Side-chain chemistry at a nanobody interface with a YdhG-like domain-containing protein

How does a binder cover a surface where oily groups lie beside charged ones? Burying an aromatic ring is usually favorable, but stripping water from a charge carries a cost that a partner must repay. This site on a YdhG-like domain-containing protein posed that problem to a 124-residue nanobody. All structures and outcomes here were computational predictions, not measurements.

The target sequence was: MQSKATTPDQYINELPEERKEAVSKIRETILNNIPTGFTETMSYGMLGYVVPHTLYADGYHCDPKLPLPFMNVASQKNFIALYHSGIYADPDLLNWFTTEYPKHCKRKLDMGKSCIRFKKLDDIPYELIGELATKMTVQQWIDLYEKNTKK

The starting nanobody was: EVQLLESGGGEVQPGGSLRLSCAASGFTVEDNDMSWYRQAPGKQREWVSTILDSGMIFYAESVKGRFTISRDNAKNTLYLQMSSLRAEDTAVYYCARSNGGFFLMRSARAVDVWGQGTLVTVKP

In silico complex, binder last:
Amino acid sequence: MQSKATTPDQYINELPEERKEAVSKIRETILNNIPTGFTETMSYGMLGYVVPHTLYADGYHCDPKLPLPFMNVASQKNFIALYHSGIYADPDLLNWFTTEYPKHCKRKLDMGKSCIRFKKLDDIPYELIGELATKMTVQQWIDLYEKNTKK
Amino acid sequence: EVQLLESGGGEVQPGGSLRLSCAASGFTVEDNDMSWYRQAPGKQREWVSTILDSGMIFYAESVKGRFTISRDNAKNTLYLQMSSLRAEDTAVYYCARSNGGFFLMRSARAVDVWGQGTLVTVKP
């Protein structure tokens, strides 16, 4: 469910106890690896990693008052969701991720139409998530985003 | 064959309510990102609401608090409960399946299956 928390720390503190460690490790992994320019904030009731308006004044085409989203992390009832816009917009990045995933995990990759799902807390590929977080700079994301949303 | 079939449109007075249904075949609603769009005469098709396969729900600002998206996974059906209807809600409403991921949510370019549409008319 989407949270009413206003800060990432509040979001994590309000999670079920069994989810706090895994979500915190994913958060820390993203923060340690995501390129300069992305900003962590609460976005759509989830942990969010966005391009701030100072770097992309147009903002998100669906609501220009909101900064352009890039990644999100959410604890859902039955899984932890990782959203990465680049992987859904770039076939080469998707192919790389799907090829690497079985090298890191016991279970098969569970990708929905909009997110990667982690159903088992002992089978989360933190190193691969960190590598994924490095894969696209702010400018690369802006360029890809505009290619897909404008004309 | 993949299909989306909308129903429940009609005429209603301002302030009234309607419930739209969208029966899906050839795929499972629960496993997909599902949306409602609408198109008023002479205007571009606009996004109304989305329910993601994760169960997360989003609304356009113009309908927030008045419309409720839901799904019945046993019936493989998507719903839009509309209340407090206004003249500007008059449109053909389309059920849609998307495959463009989170960043293309709200974009009709991401839609890979459209329903036929159902007309909602709010009398002035």

Numbering ran sequentially along each chain, without an antibody scheme. Each step mutated the best design so far, the incumbent, and was compared with it.

The first step was F58→R in the binder's CDR2, where the phenylalanine rested against target Y44. The modelled interface deteriorated. No reliable pose emerged, so it could only be inferred that a long, positive side chain was unwelcome beside that tyrosine.

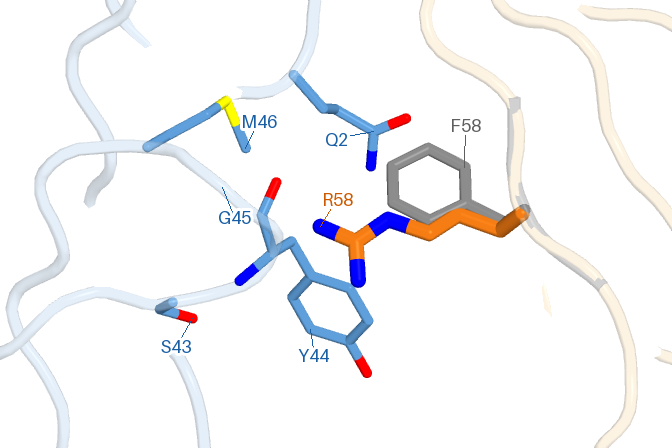
Binder F58→R is laid onto the earlier pose near target Q2, Y44 and M46, with the old side chain gray, the new one orange and target residues blue. These views use one predicted model apiece and draw its polar contacts as dashes; the text follows the consensus of the predictions, so the two can differ.

Nearby, M56→R replaced a binder methionine nestled among target Q2, M46 and Q76. This variant underperformed in silico and could not be placed with confidence. Arginine is flexible like methionine, but its charged tip was probably costly to bury there.

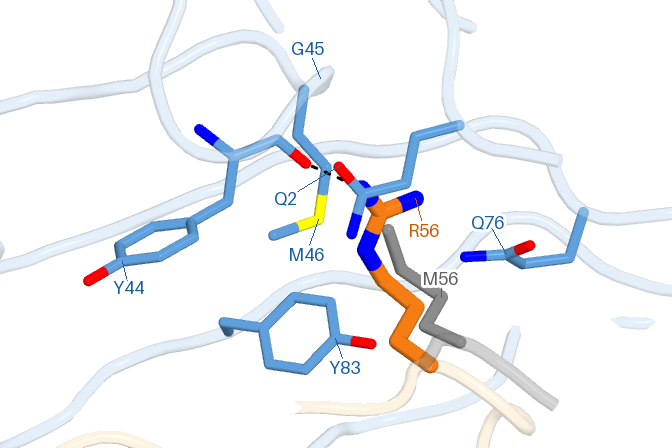
Binder M56→R is shown with target Q2, M46 and Q76.

In CDR3, F102→K exchanged a ring that lay against target Y44, P69 and Y83. The mutation was predicted to be damaging. The binding geometry was left uncertain, but lysine would plausibly be a poor substitute for a flat, nonpolar face among tyrosines and a proline.

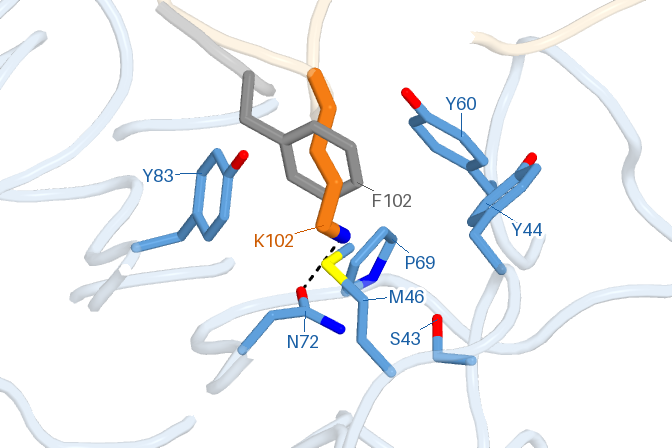
Binder F102→K appears among target Y44, P69 and Y83.

The next step combined S54→A/F58→H in CDR2. The serine had touched target F79 and hydrogen-bonded to Y83, while the phenylalanine had met Y44. The pair was predicted to be tolerated, and the incumbent stayed. Alanine only grazed target M1, Q76 and Y83, whereas histidine lay against Y44 and hydrogen-bonded to it. Either both mutations mattered little or their effects cancelled.

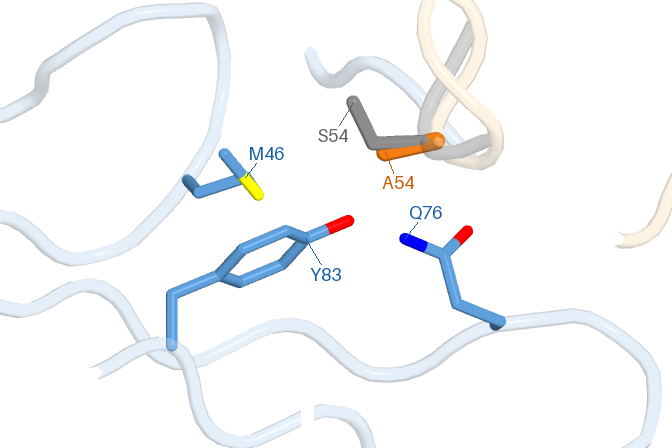
Binder S54→A is shown near target M46, Q76 and Y83, with the old binder laid onto the new pose.

S54→F then put a large ring in place of that same serine, next to target F79 and Y83. The modelled interface held level, and the mutation was not kept. The pose shifted, with the ring settling against target Y44, M46 and Y83. Binder D53 gained a hydrogen bond to target Y83 but lost its links to K113 and R117, so new packing may have offset lost polar contacts.

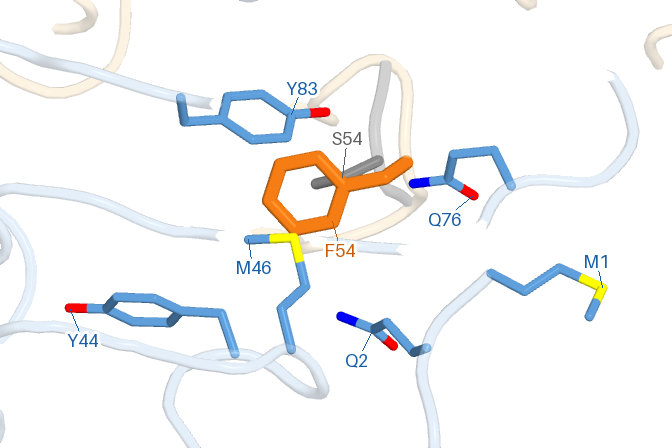
Binder S54→F is shown near target Y44, M46 and Y83, with the old binder laid onto the new pose.

F103→I shrank a CDR3 residue that spanned a helical patch of the target: S85, Y88, A89, W141, Y145 and N148. The variant matched the incumbent in silico without displacing it. Isoleucine still reached target S85 and W141, and its backbone hydrogen-bonded to H61. A smaller hydrophobic group apparently sufficed, even though the ring had touched so much.

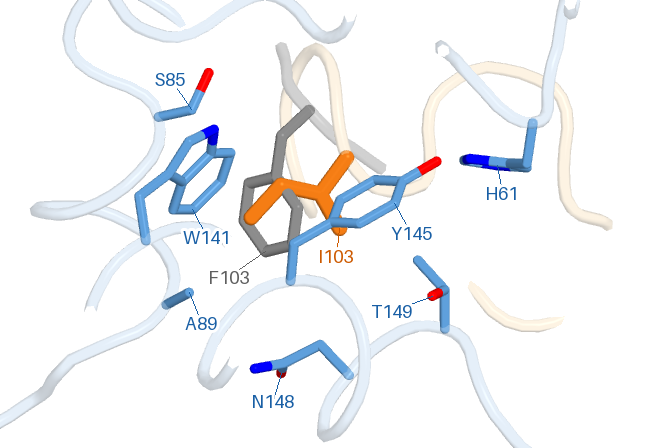
Binder F103→I is drawn with target H61, S85, W141 and Y145.

F58→S removed the binder's ring from beside target Y44. This was predicted to be tolerated, though it earned no place in the incumbent. Serine made no lasting contact, but binder M56 now leaned on Y44, perhaps compensating. The ring thus seemed dispensable, suggesting that the earlier trouble had come from arginine's charge or length.

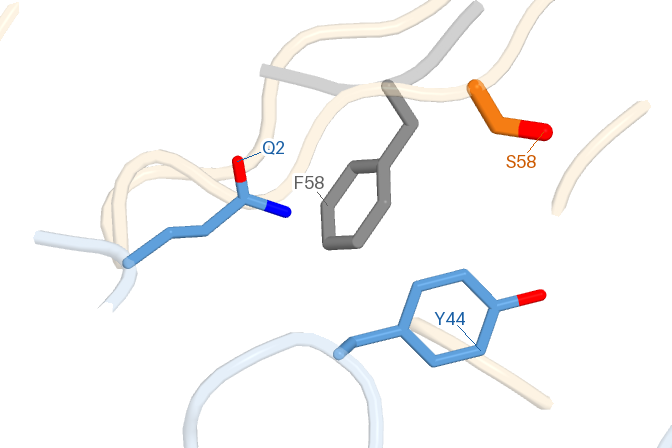
Binder F58→S appears beside target Q2 and Y44.

D31→S/R109→S altered two binder loops at once. The CDR1 aspartate had only brushed target K113, and the CDR3 arginine had hydrogen-bonded to the backbone of target N148. The modelled interface improved, and both mutations were carried forward. Neither serine made a substantial contact. Elsewhere, the backbone of binder I57 gained a hydrogen bond to target Q2, and binder S107 gained one to target H61. The loops may have settled more comfortably, but neither mutation could be credited alone.

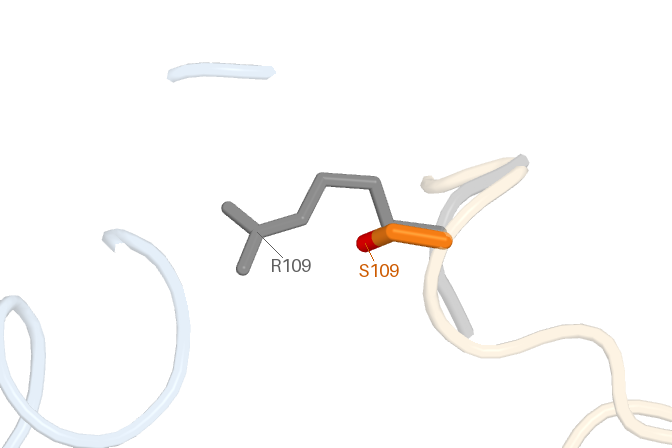
Binder R109→S is shown with the old binder laid onto the new pose and no target residue near enough to draw.

Next came N32→Q/M56→S. The CDR1 asparagine had skimmed target K113, and the methionine had filled the space by Q2, M46 and Q76. The pair underperformed in silico, with no dependable pose. Lost methionine packing would fit the earlier result at position 56, although the glutamine might also have contributed.

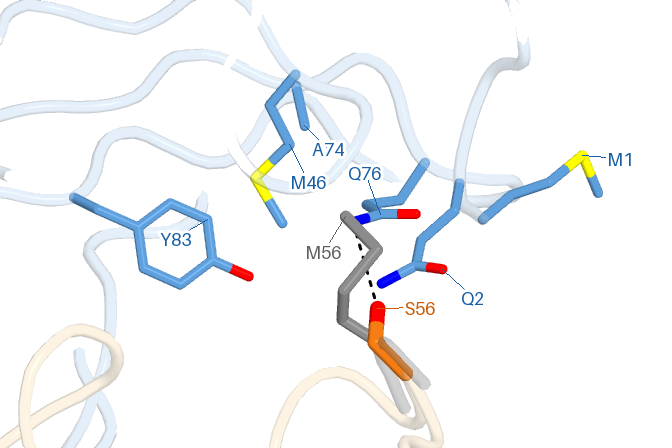
Binder M56→S is shown among target Q2, M46 and Q76.

D33→H/D53→Q replaced two binder acids. D33 in CDR1 had hydrogen-bonded to target S114. D53 in CDR2 had lain against target G112 and K113, bonding to the K113 backbone and forming a salt bridge with R117. The modelled interface deteriorated sharply, and no trustworthy arrangement was found. Losing the charge partner of R117 was a plausible cause, as was crowding by histidine, and this step could not separate them.

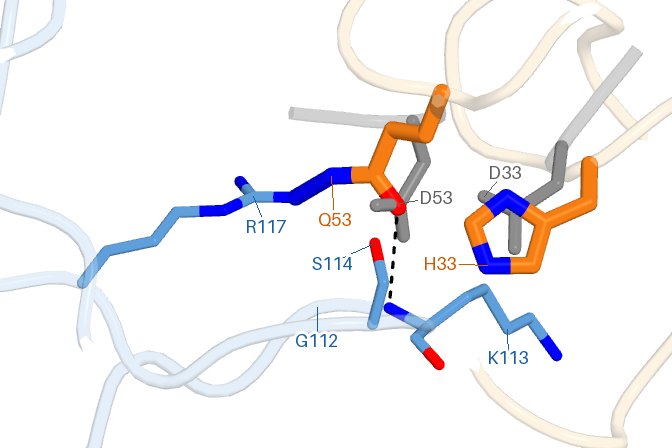
Binder D33→H/D53→Q is drawn with target G112, K113, S114 and R117.

D53→Y/F58→I changed that same partner of target R117, along with the ring touching target Q2 and Y44. The combination was predicted to be damaging. Yet tyrosine made extensive contacts, hydrogen-bonding to target D110, R117 and the G112 backbone, and touching M111 and C115. Isoleucine scarcely reached Q2 or Y44. The salt bridge was gone, and binder R71 now sat near the like charge of target R117. Since serine had been tolerated at 58, suspicion fell on the missing acid, without proof.

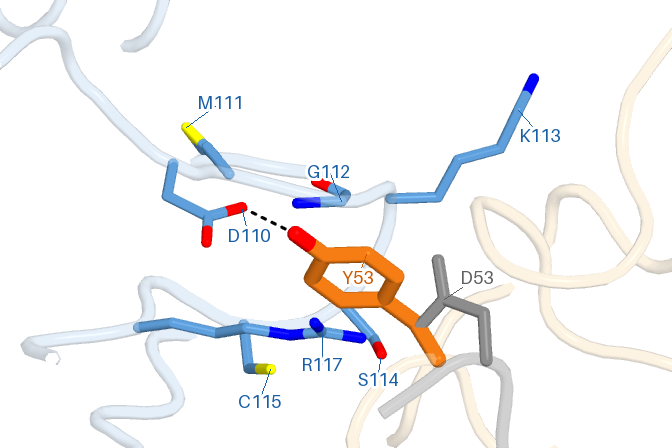
Binder D53→Y appears with target D110, M111, G112, C115 and R117.

S31→R/L104→I involved two binder residues at the margins, the serine just reaching target K113 and the CDR3 leucine just reaching Y60, H61 and T149. In silico, the variant underperformed. Arginine formed a salt bridge with target D110 and bonded to the M111 backbone, but also approached the positive R117. Isoleucine met target N148 and T149, while binder S107 lost its bond to target H61. Repulsion or a disturbed CDR3 could have outweighed the gains.

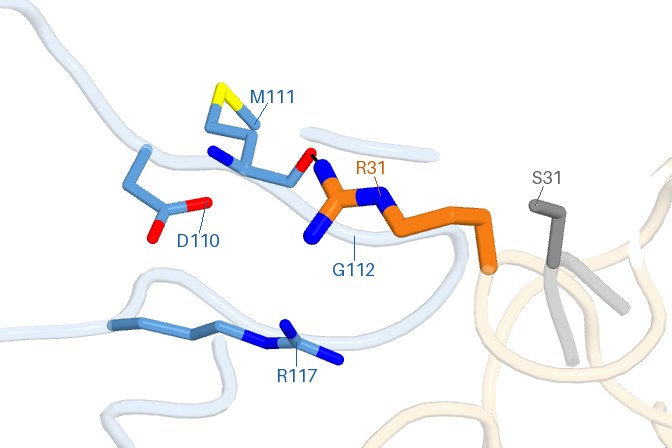
Binder S31→R is shown near target D110, M111 and R117.

M56→R was then made on the current incumbent, where the methionine still contacted target Q2, M46 and Q76. Here it was predicted to be severely damaging. Again no convincing pose resulted, reinforcing the inference that this niche preferred an uncharged side chain able to fill it.

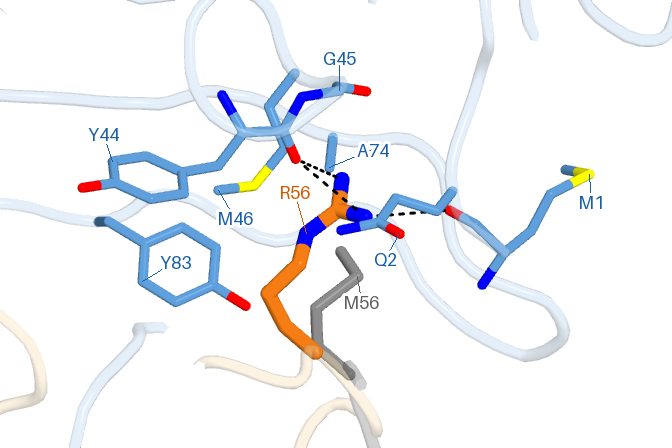
Binder M56→R is drawn with target M1, Q2, Y44 and M46.

S107→D changed a CDR3 serine that touched target H61 and hydrogen-bonded to it. The modelled interface improved greatly, and the variant became the incumbent. Aspartate kept both interactions and also reached target C62. A carboxylate is a strong hydrogen-bond acceptor and may have suited the histidine better than a hydroxyl, particularly if the ring carried some positive charge. The modest change in contacts did not by itself explain the size of the gain.

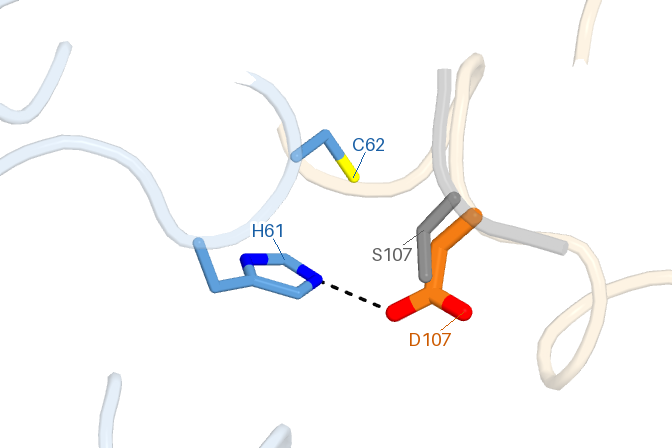
Binder S107→D appears beside target H61 and C62.

F102→E put an acid in place of the binder ring then surrounded by target Y44, M46, N72 and Y83. It underperformed by a wide margin in silico, leaving no credible pose. Both signs of charge had now fared poorly here, which pointed to a need for nonpolar packing.

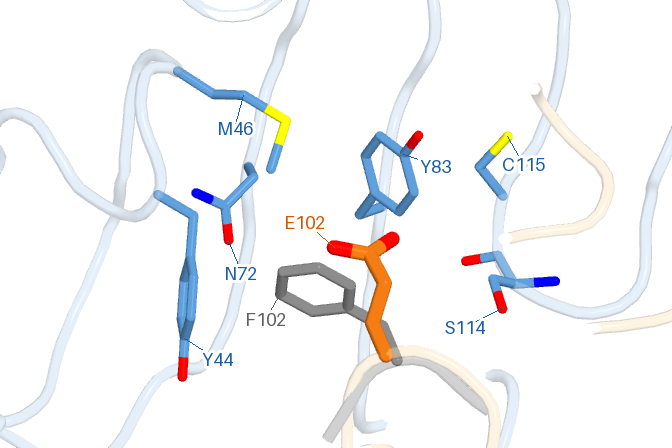
Binder F102→E is laid onto the earlier pose among target Y44, M46, N72 and Y83.

S31→R was next made alone, at the binder serine that grazed target K113. It was predicted to be tolerated and was not retained. Arginine again approached target R117, this time without the D110 salt bridge. That cast some suspicion on L104→I in the earlier pair, although the incumbent had changed in between.

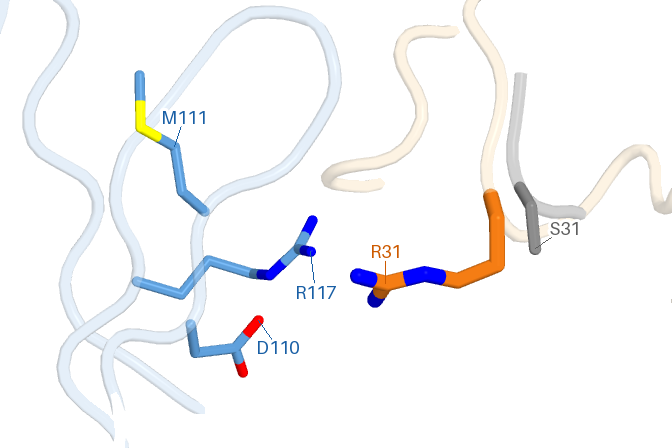
Binder S31→R is drawn with target D110, M111 and R117.

D33→I swapped the CDR1 acid that hydrogen-bonded to target S114 for a branched hydrocarbon. The mutation was predicted to be advantageous and joined the incumbent. Isoleucine rested against target K113 and S114, while binder D53 took up hydrogen bonds to the side chain and backbone of S114. One acid could apparently satisfy this loop, freeing the neighboring position to pack without the cost of burying another charge.

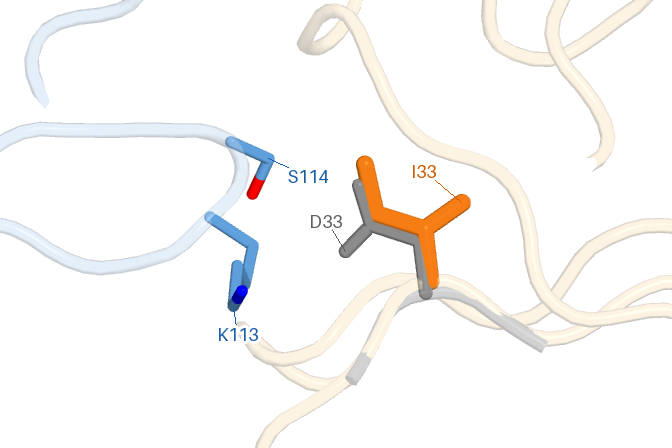
Binder D33→I is shown beside target K113 and S114.

S31→D/I57→Q restored the binder's aspartate near target K113 and replaced a CDR2 isoleucine whose backbone bonded to target Q2. The modelled interface was essentially unchanged, so the incumbent stood. Aspartate hardly touched K113, and glutamine kept the backbone bond, which needs no particular side chain. The apparent indifference at 31 hinted that R109→S had mattered more in the earlier pair, though it was never isolated.

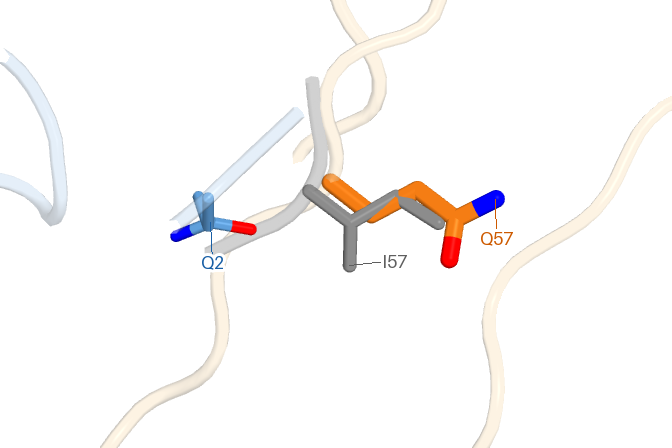
Binder I57→Q appears with target Q2.

The best design overall carried D31→S/D33→I/S107→D/R109→S. It far outperformed the start in silico, and its interface was predicted with confidence.

Its sequence was: EVQLLESGGGEVQPGGSLRLSCAASGFTVESNIMSWYRQAPGKQREWVSTILDSGMIFYAESVKGRFTISRDNAKNTLYLQMSSLRAEDTAVYYCARSNGGFFLMRDASAVDVWGQGTLVTVKP

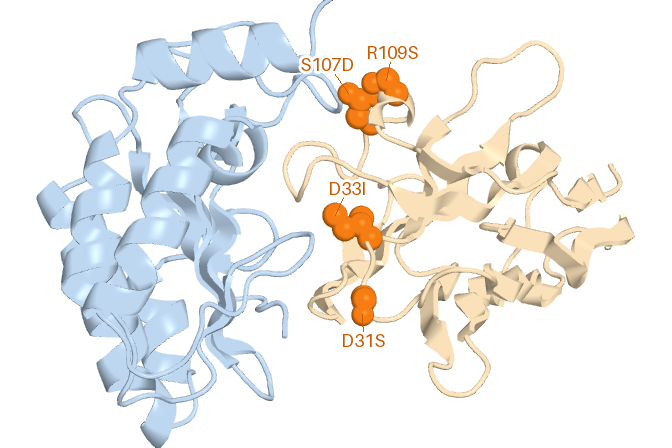
The whole final complex is shown with the target pale blue, the binder pale orange and the side chains that differ from the start as orange spheres.

What did this target want from a binder? The predictions favored a nonpolar center, with binder F102 against target Y44, M46 and Y83, and binder M56 among target M1, Q2, M46 and Q76. Around it they favored acids with specific partners: most clearly binder D107 at target H61, and probably binder D53 at target R117, although D53 was only ever changed in pairs. Beside target K113 and S114, they preferred isoleucine to another acid at binder position 33.

The predictions left more freedom at binder positions 31, 54, 57 and 58, and accepted either phenylalanine or isoleucine at 103 against the target's helical patch. They disfavored a charge of either sign at 102, arginine at 56 or 58, and the combinations that gave up the methionine at 56 or the acid at 53, even when a replacement appeared to touch more of the target.